The binder covered a largely nonpolar surface near the N-terminus of its target, a pentatricopeptide repeat-containing protein from Paniceae. That surface ran from a helix carrying Glu8, Val9 and Thr11, through a proline-rich loop, to a helix carrying Leu20, Pro23, Phe24 and Trp27.

Target sequence: MPPSLVVEVLTARPPPPPPLALPFFLWAGRQKGFRHCFPAFHALALLLSTAGLPAAADQLPDLMRAHGKPVSHPQLTLLVRLHTAARRPLRAFHALRRFRHEFDFKPEVHVCNRVLGALAAAGHVEDALKLFDEMSEAETQPMQ

Starting nanobody: EVQLVESGGGLVQAGGSLRLSCVASGISIRNSFVAWYRQPPGNERDWVATIFGDGTYYADSVKGRFTVSRDNAKNTLYLQMNSLEPEDTATYYCWDSRGRIWGQGTLVTVSS

A model of the two together, with the target as the first chain:
């Protein structure tokens, strides 16, 4: 099975019906010798987010880990970008906190700053202050 | 060259059955996402059925009446259509993800 198969399916025109995309992704990950790549993660996350299923997109890092792909900076950056572009700053904040606390992962400063700015712009002042305080306690400094 | 050729369409009375075939060449449908779509006259193409791995998946309008299957040795996708209704009248296409191509289509006309 070629590594590009999943990307080709998820970017087809017409694309698969959104409810089939995740079952197909899971099936592909169970195939012998096949490992999902970041372009497949990107294509699936974008498809789920634009189909109004952002909660399913938030679970993709867990699925990638189950298939031997550790969480990564590009994964978090993409999820934050998708959520902030869709004006979902609280989902972006939740994703960042999951990476920090559930995956023991240190987010990059520019990603933290993007979430901080989106929270503040949407009026989520207490969450923004909480994130700012967490950045100050860590080795990461806010860019704002 | 990658090619998909549909066949088995025709005129059938309501309640009847047809079996469509899609023969692929230049690619293997094994370990592919392969699907049937249909285009009713004057309308856009609609998804009908998909097969990948051990799973088959159907649009609600055809569930229980249509069955998708494949024969990997013959590199052929099938659609068994039972209990046909006039609203099933359409040109039926197969689609393969690897080649990102459509076949020429086969016309199914269901008369009342």
């Amino acid at each position: 099975m070629p590594p590009s198969l999943v990307v080709e399916v998820l970017t087809a025109r017409p694309p698969p019906p959104p409810p089939l995309a995740l079952p197909f992704f899971l099936w592909a990950g169970r195939q012998k010798g096949f490992r999902h790549c970041f372009p497949a993660f990107h294509a699936l996350a974008l498809l789920l987010s634009t189909a109004g299923l952002p909660a399913a997109a938030d679970q993709l890092p867990d699925l990638m880990r189950a298939h031997g792909k550790p969480v990564s900076h590009p994964q978090l950056t993409l999820l934050v970008r998708l959520h902030t572009a869709a004006r979902r700053p609280l989902r972006a904040f939740h994703a960042l906190r999951r990476f920090r606390h559930e995956f023991d992962f240190k987010p990059e400063v520019h990603v933290c700053n993007r979430v901080l700015g989106a929270l503040a712009a949407a009026g989520h002042v207490e969450d923004a202050l909480k994130l700012f305080d967490e950045m100050s306690e860590a080795e990461t400094q806010p860019m704002q | 060259e990658v090619q998909l050729v549909e066949s088995g369409g025709g005129l059938v009375q309501a309640g009847g059955s047809l079996r469509l075939s899609c023969v692929a060449s230049g690619i293997s449908i094994r370990n592919s996402f392969v699907a049937w779509y249909r285009q009713p006259p004057g309308n856009e193409r609609d998804w009908v059925a998909t097969i990948f791995g051990d799973g088959t998946y159907y649009a609600d309008s055809v569930k229980g009446r249509f069955t998708v299957s494949r024969d990997n040795a013959k590199n052929t996708l099938y659609l068994q259509m039972n209990s046909l209704e006039p609203e099933d009248t359409a040109t039926y296409y197969c689609w393969d993800s690897r080649g990102r191509i459509w076949g020429q289509g086969t016309l199914v006309t269901v008369s009342s």

All structures and outcomes here are model predictions, unverified by experiment. Numbering is sequential along each chain rather than by an antibody scheme. Each variant was built on, and compared with, the best design so far, called the reference.

## Variant 1: positions 33 and 52

The variant with leucine in place of both Phe33 and Phe52 was predicted to lose much of its affinity. In the reference, CDR1's Phe33 lay against target Val9, Pro16 and Phe24, while CDR2's Phe52 met target Pro23, Phe24 and Trp27. The variant had no reliable pose. Shrinking both side chains together may have left this patch poorly filled.

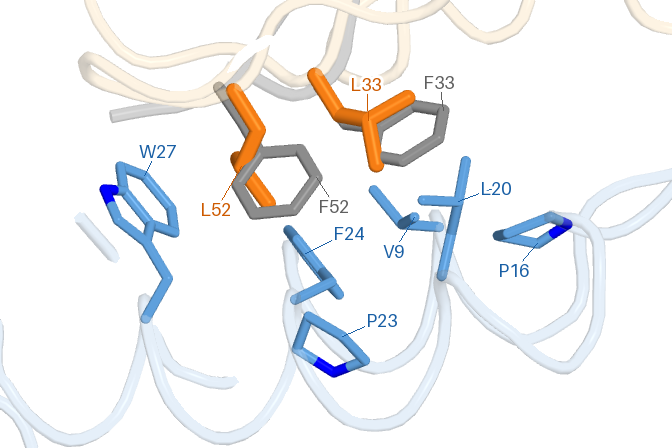
Leucine in place of Phe33 and Phe52 near target Val9, Pro16, Pro23, Phe24 and Trp27, with old side chains gray, new ones orange and target residues blue. Throughout, dashed lines are the polar contacts of just the one model drawn; the description keeps to bonds found in a majority of the models.

## Variant 2: positions 57 and 97

Calculations indicated that aspartate in place of both Tyr57 and Ser97 disfavored complex formation. Tyr57 in CDR2 had rested on target Leu20, and Ser97 in CDR3 on target Val9. No dependable pose emerged, perhaps because carboxylates are costly to strip of water beside nonpolar residues.

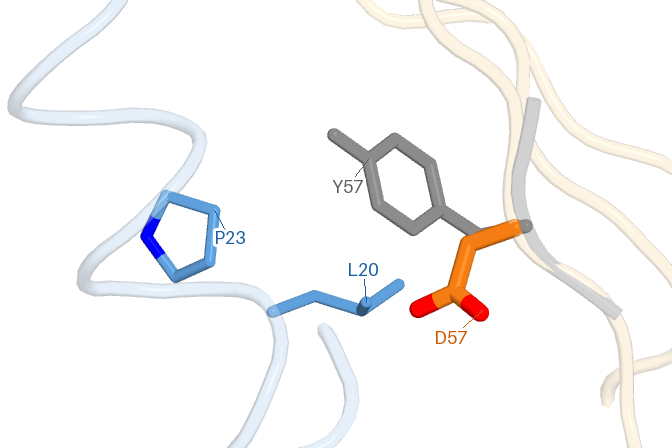
Aspartate in place of Tyr57, overlaid on the earlier pose beside target Leu20 and Pro23.

## Variant 3: positions 52 and 97

With asparagine in place of Phe52 and tyrosine in place of Ser97, the modelled interaction was greatly strengthened. Asn52 only grazed target Pro23 and Trp27. However, where serine had reached just target Val9, Tyr97 also met Pro16, Leu20 and Phe24.

The pose shifted, taking binder Phe33 off target Val9 and Pro16 and onto Pro23 and Trp27. A ring bridging both helices and the loop seemed a plausible source of the gain, although neither swap was tested alone. Both were carried forward.

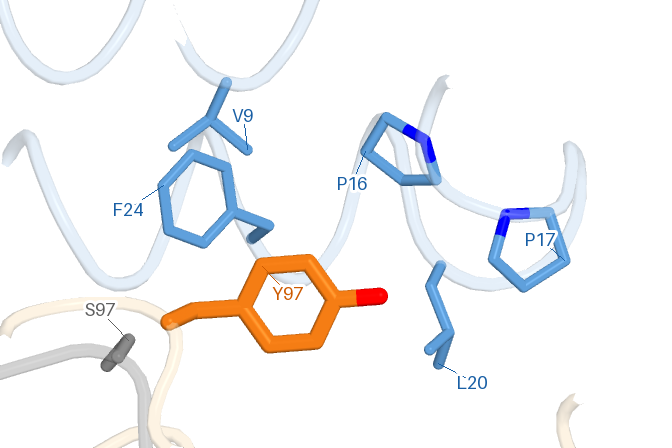
Tyrosine in place of Ser97 among target Val9, Pro16, Leu20 and Phe24, with the earlier binder overlaid on the variant's pose.

## Variant 4: positions 34 and 97

The variant with leucine in place of Val34 and serine in place of Tyr97 was expected to lose affinity. CDR1 position 34 had no consistent target contact either way. Ser97 kept only target Phe24 from the tyrosine's partners, and binder Tyr57 came off target Leu20. This supported a packing role for the ring, though an indirect effect of Leu34 remained possible.

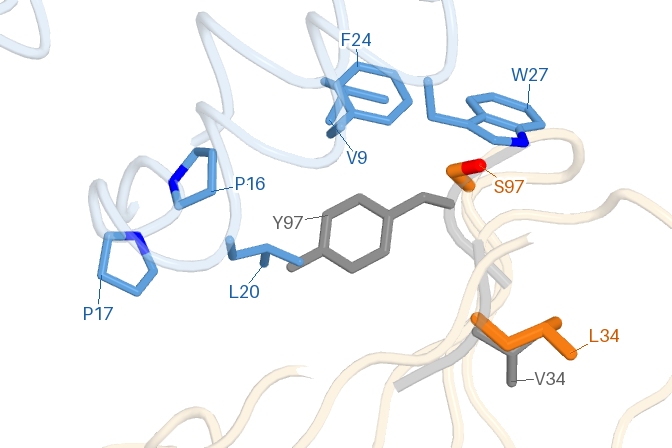
Leucine in place of Val34 and serine in place of Tyr97, shown with target Val9, Pro16, Leu20 and Phe24.

## Variant 5: position 32

Calculations indicated that tyrosine in place of Ser32 strongly disfavored the complex. This CDR1 serine had only brushed target Trp27, and the variant could not be placed with confidence. The ring may have been too bulky, but so faint a contact did not explain the result.

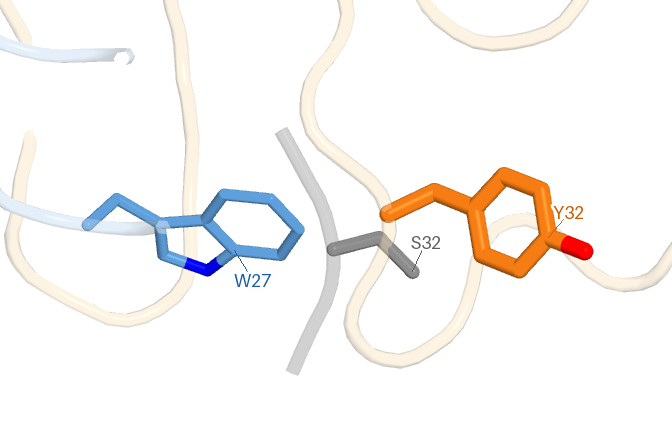
Tyrosine in place of Ser32 beside target Trp27.

## Variant 6: positions 52 and 53

With leucine in place of Asn52 and tryptophan in place of Gly53, the predicted interaction was strengthened. Leu52 settled against target Leu20 and Phe24, replacing the asparagine's marginal contacts. Trp53 reached target Phe24 and Trp27, where glycine had offered no steady contact. Together they probably covered this aromatic patch better.

The pose shifted again, returning binder Phe33 to target Val9 and bringing framework Tyr37 onto target Pro14. Both swaps entered the reference. Leu52 had also appeared in variant 1, so it could not be judged apart from its neighbors.

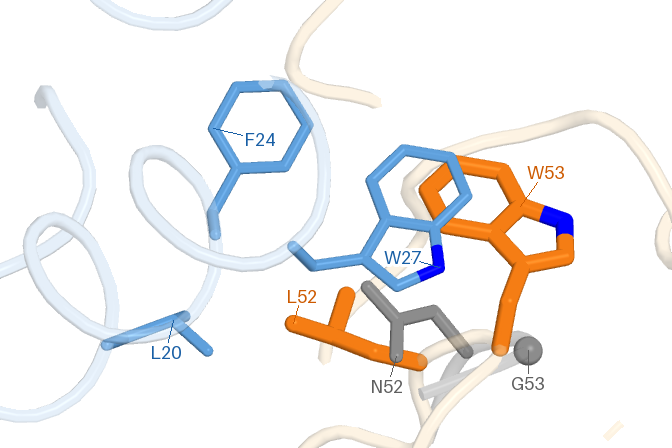
Leucine in place of Asn52 and tryptophan in place of Gly53 near target Leu20, Phe24 and Trp27, with the earlier binder overlaid on the variant's pose.

## Variant 7: position 33

The variant with asparagine in place of Phe33 was predicted to lose a great deal of affinity. The phenylalanine had by now been sitting among target Val9, Leu20 and Phe24, and the model found no convincing pose without it. A short polar amide was presumably a poor match for three hydrocarbon side chains.

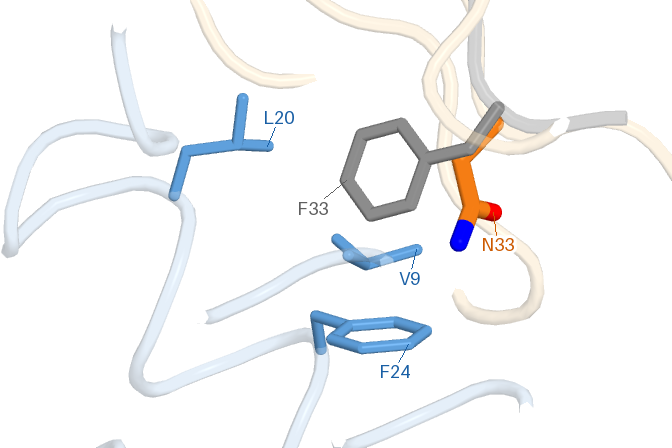
Asparagine in place of Phe33, overlaid on the earlier pose with target Val9, Leu20 and Phe24.

## Variant 8: position 57

Calculations indicated that aspartate in place of Tyr57, this time alone, strongly disfavored binding. The tyrosine had covered target Leu20 and Pro23. The variant adopted a different pose, with Asp57 just skimming target Gly117. Trading a nonpolar surface for a charge apparently undermined the original site.

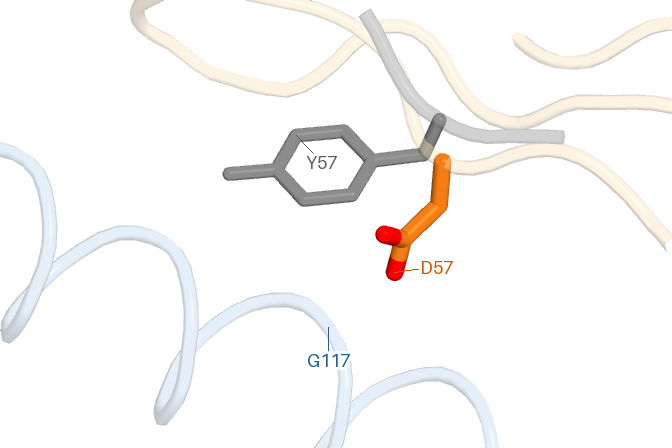
Aspartate in place of Tyr57 near target Gly117, with the earlier binder overlaid on the variant's pose.

## Variant 9: position 33

With tyrosine in place of Phe33, the computed interaction was greatly weakened. Tyr33 kept target Val9 and Phe24 but exchanged Leu20 for Trp27. Binder Trp47 also lost target Leu20, and binder Trp53 lost target Phe24. The added hydroxyl seemed to fit this nonpolar spot badly enough to disturb the surrounding packing.

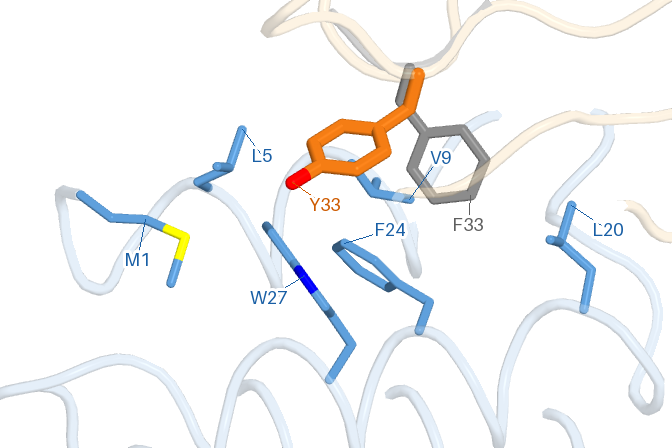
Tyrosine in place of Phe33 among target Val9, Leu20, Phe24 and Trp27.

## Variant 10: positions 50 and 100

The variant with aspartate in place of Thr50 and asparagine in place of Arg100 was expected to bind far more weakly. CDR2's Thr50 had touched target Leu20. CDR3's Arg100 had hydrogen-bonded to target Thr11 and the Glu8 backbone while lying against Ala12. No trustworthy pose remained. The charge beside Leu20, the shorter reach of asparagine, or both could have been responsible.

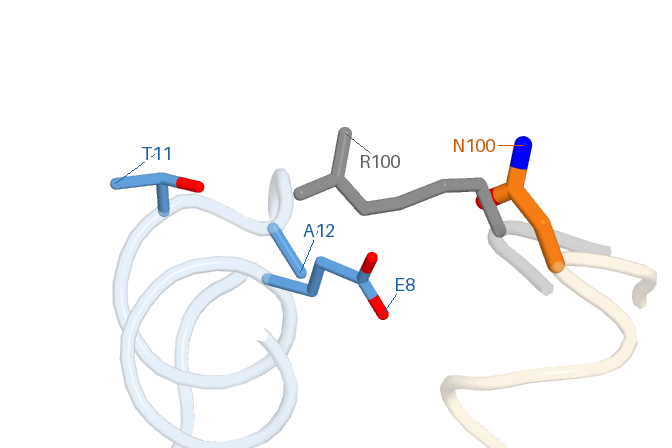
Asparagine in place of Arg100, overlaid on the earlier pose with target Glu8, Thr11 and Ala12.

## Variant 11: position 33

Calculations indicated that methionine in place of Phe33 favored complex formation. Met33 touched the same target residues, Val9, Leu20 and Phe24, so new partners did not explain the gain. Its flexible, unbranched, nonpolar chain may simply have fitted among them more comfortably than a rigid ring. This variant became the reference.

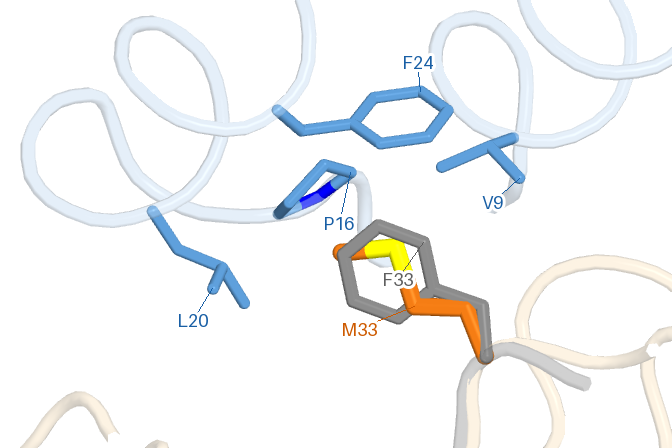
Methionine in place of Phe33 among target Val9, Pro16, Leu20 and Phe24.

## Variant 12: positions 53 and 57

With tyrosine in place of Trp53 and glutamine in place of Tyr57, the modelled interaction was severely weakened, and the binder moved elsewhere. Position 53 left target Phe24 and Trp27 for Phe132, Met135, Ser136 and Glu139. Position 57 left target Leu20 and Pro23 for Gly117. Either the smaller ring or the polar amide might have loosened CDR2's original hold.

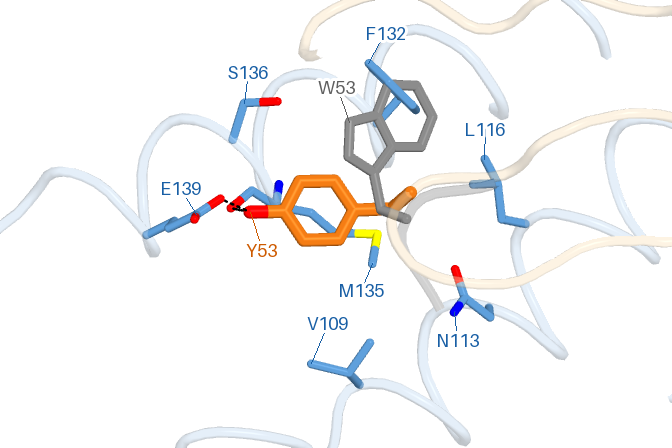
Tyrosine in place of Trp53 near target Phe132, Met135, Ser136 and Glu139, with the earlier binder overlaid on the variant's pose.

## Variant 13: positions 54 and 100

The variant with serine in place of Asp54 and aspartate in place of Arg100 was predicted to suffer a large loss of affinity. CDR2's Asp54 had lain against target Trp27 and formed a salt bridge with target Arg30, which serine could not reproduce. Asp100 lacked arginine's hydrogen-bond donors and might also have been repelled by target Glu8. The pose was unresolved, and the two effects could not be separated.

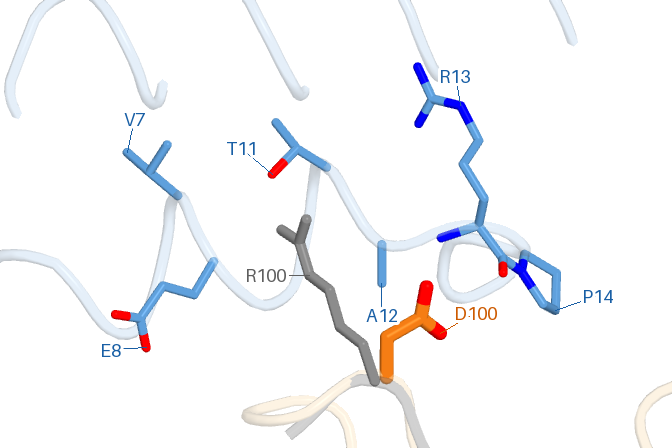
Aspartate in place of Arg100, overlaid on the earlier pose with target Glu8, Thr11 and Ala12.

## Variant 14: positions 57 and 98

Calculations indicated that leucine in place of both Tyr57 and Arg98 was roughly neutral toward complex formation. Leu57 kept target Leu20 and Pro23, suggesting that nonpolar bulk mattered more there than aromaticity. In CDR3, Leu98 gave up the salt bridge to target Glu8 but retained Leu5 and added Val9, a possibly even trade. The reference was kept.

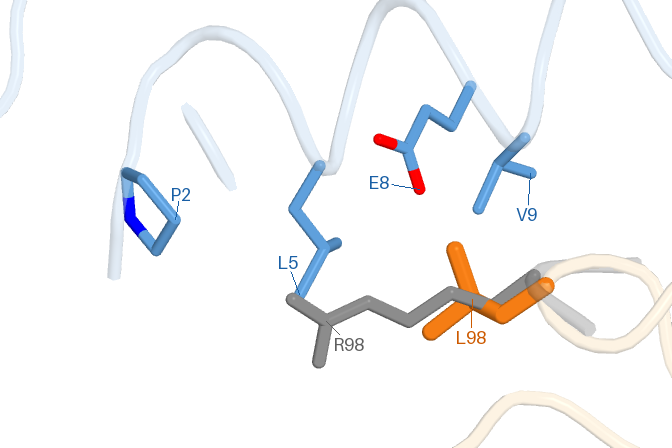
Leucine in place of Arg98 near target Leu5, Glu8 and Val9.

## Variant 15: positions 53 and 97

With leucine in place of Trp53 and serine in place of Tyr97, the predicted interaction was sharply weakened. Trp53 had covered target Phe24 and Trp27, while Tyr97 had spanned target Val9, Ala12, Pro15, Pro16 and Leu20. The variant gave no credible pose, probably because the smaller side chains left too little packing surface, though each swap's share was unknown.

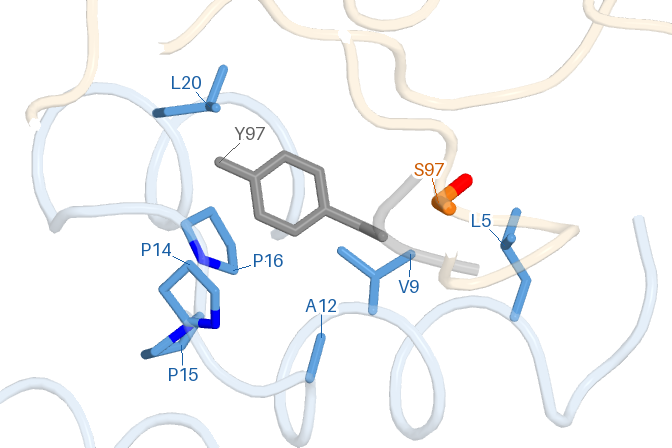
Serine in place of Tyr97, overlaid on the earlier pose with target Val9, Ala12, Pro15, Pro16 and Leu20.

## What the predictions favored

Variant 11 was the best overall, with a confidently modelled interface and far better predicted binding than the start. It carried methionine in place of Phe33, leucine in place of Phe52, tryptophan in place of Gly53 and tyrosine in place of Ser97.

Final sequence: EVQLVESGGGLVQAGGSLRLSCVASGISIRNSMVAWYRQPPGNERDWVATILWDGTYYADSVKGRFTVSRDNAKNTLYLQMNSLEPEDTATYYCWDYRGRIWGQGTLVTVSS

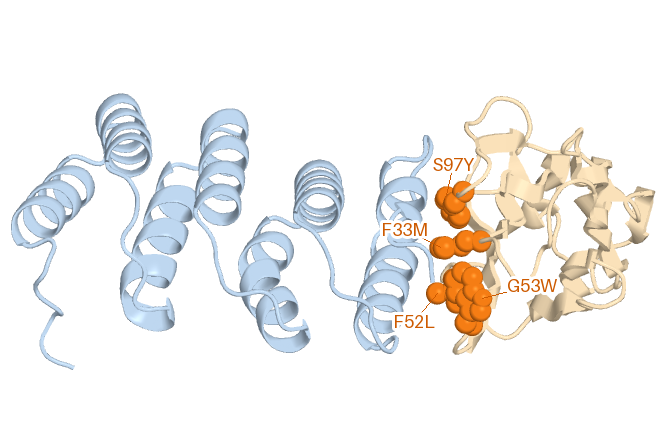
The final complex, with the target pale blue, the binder pale orange and side chains that differ from the start as orange spheres.

The predictions favored close nonpolar packing around target Val9, Leu20, Phe24 and Trp27. Binder position 33 did best with flexible methionine, followed by phenylalanine. Large aromatics at 53 and 97 and leucine at 52 completed that core, although the evidence for them came from paired swaps. Position 57 appeared to need a sizable hydrophobic side chain, either tyrosine or leucine. Binder Tyr37, Trp47, Trp95 and Trp102 lined the target's proline-rich loop and were never varied.

Around this core, the predictions favored keeping binder Arg100 for its hydrogen bonds to target Glu8 and Thr11, and Asp54 opposite target Arg30, though neither was tested alone. Arg98's salt bridge seemed replaceable by nonpolar contact. The changes to avoid were asparagine or tyrosine at 33, tyrosine at 32, aspartate at 57 and, less certainly, acids at 50 and 97 or smaller side chains at 53 and 97.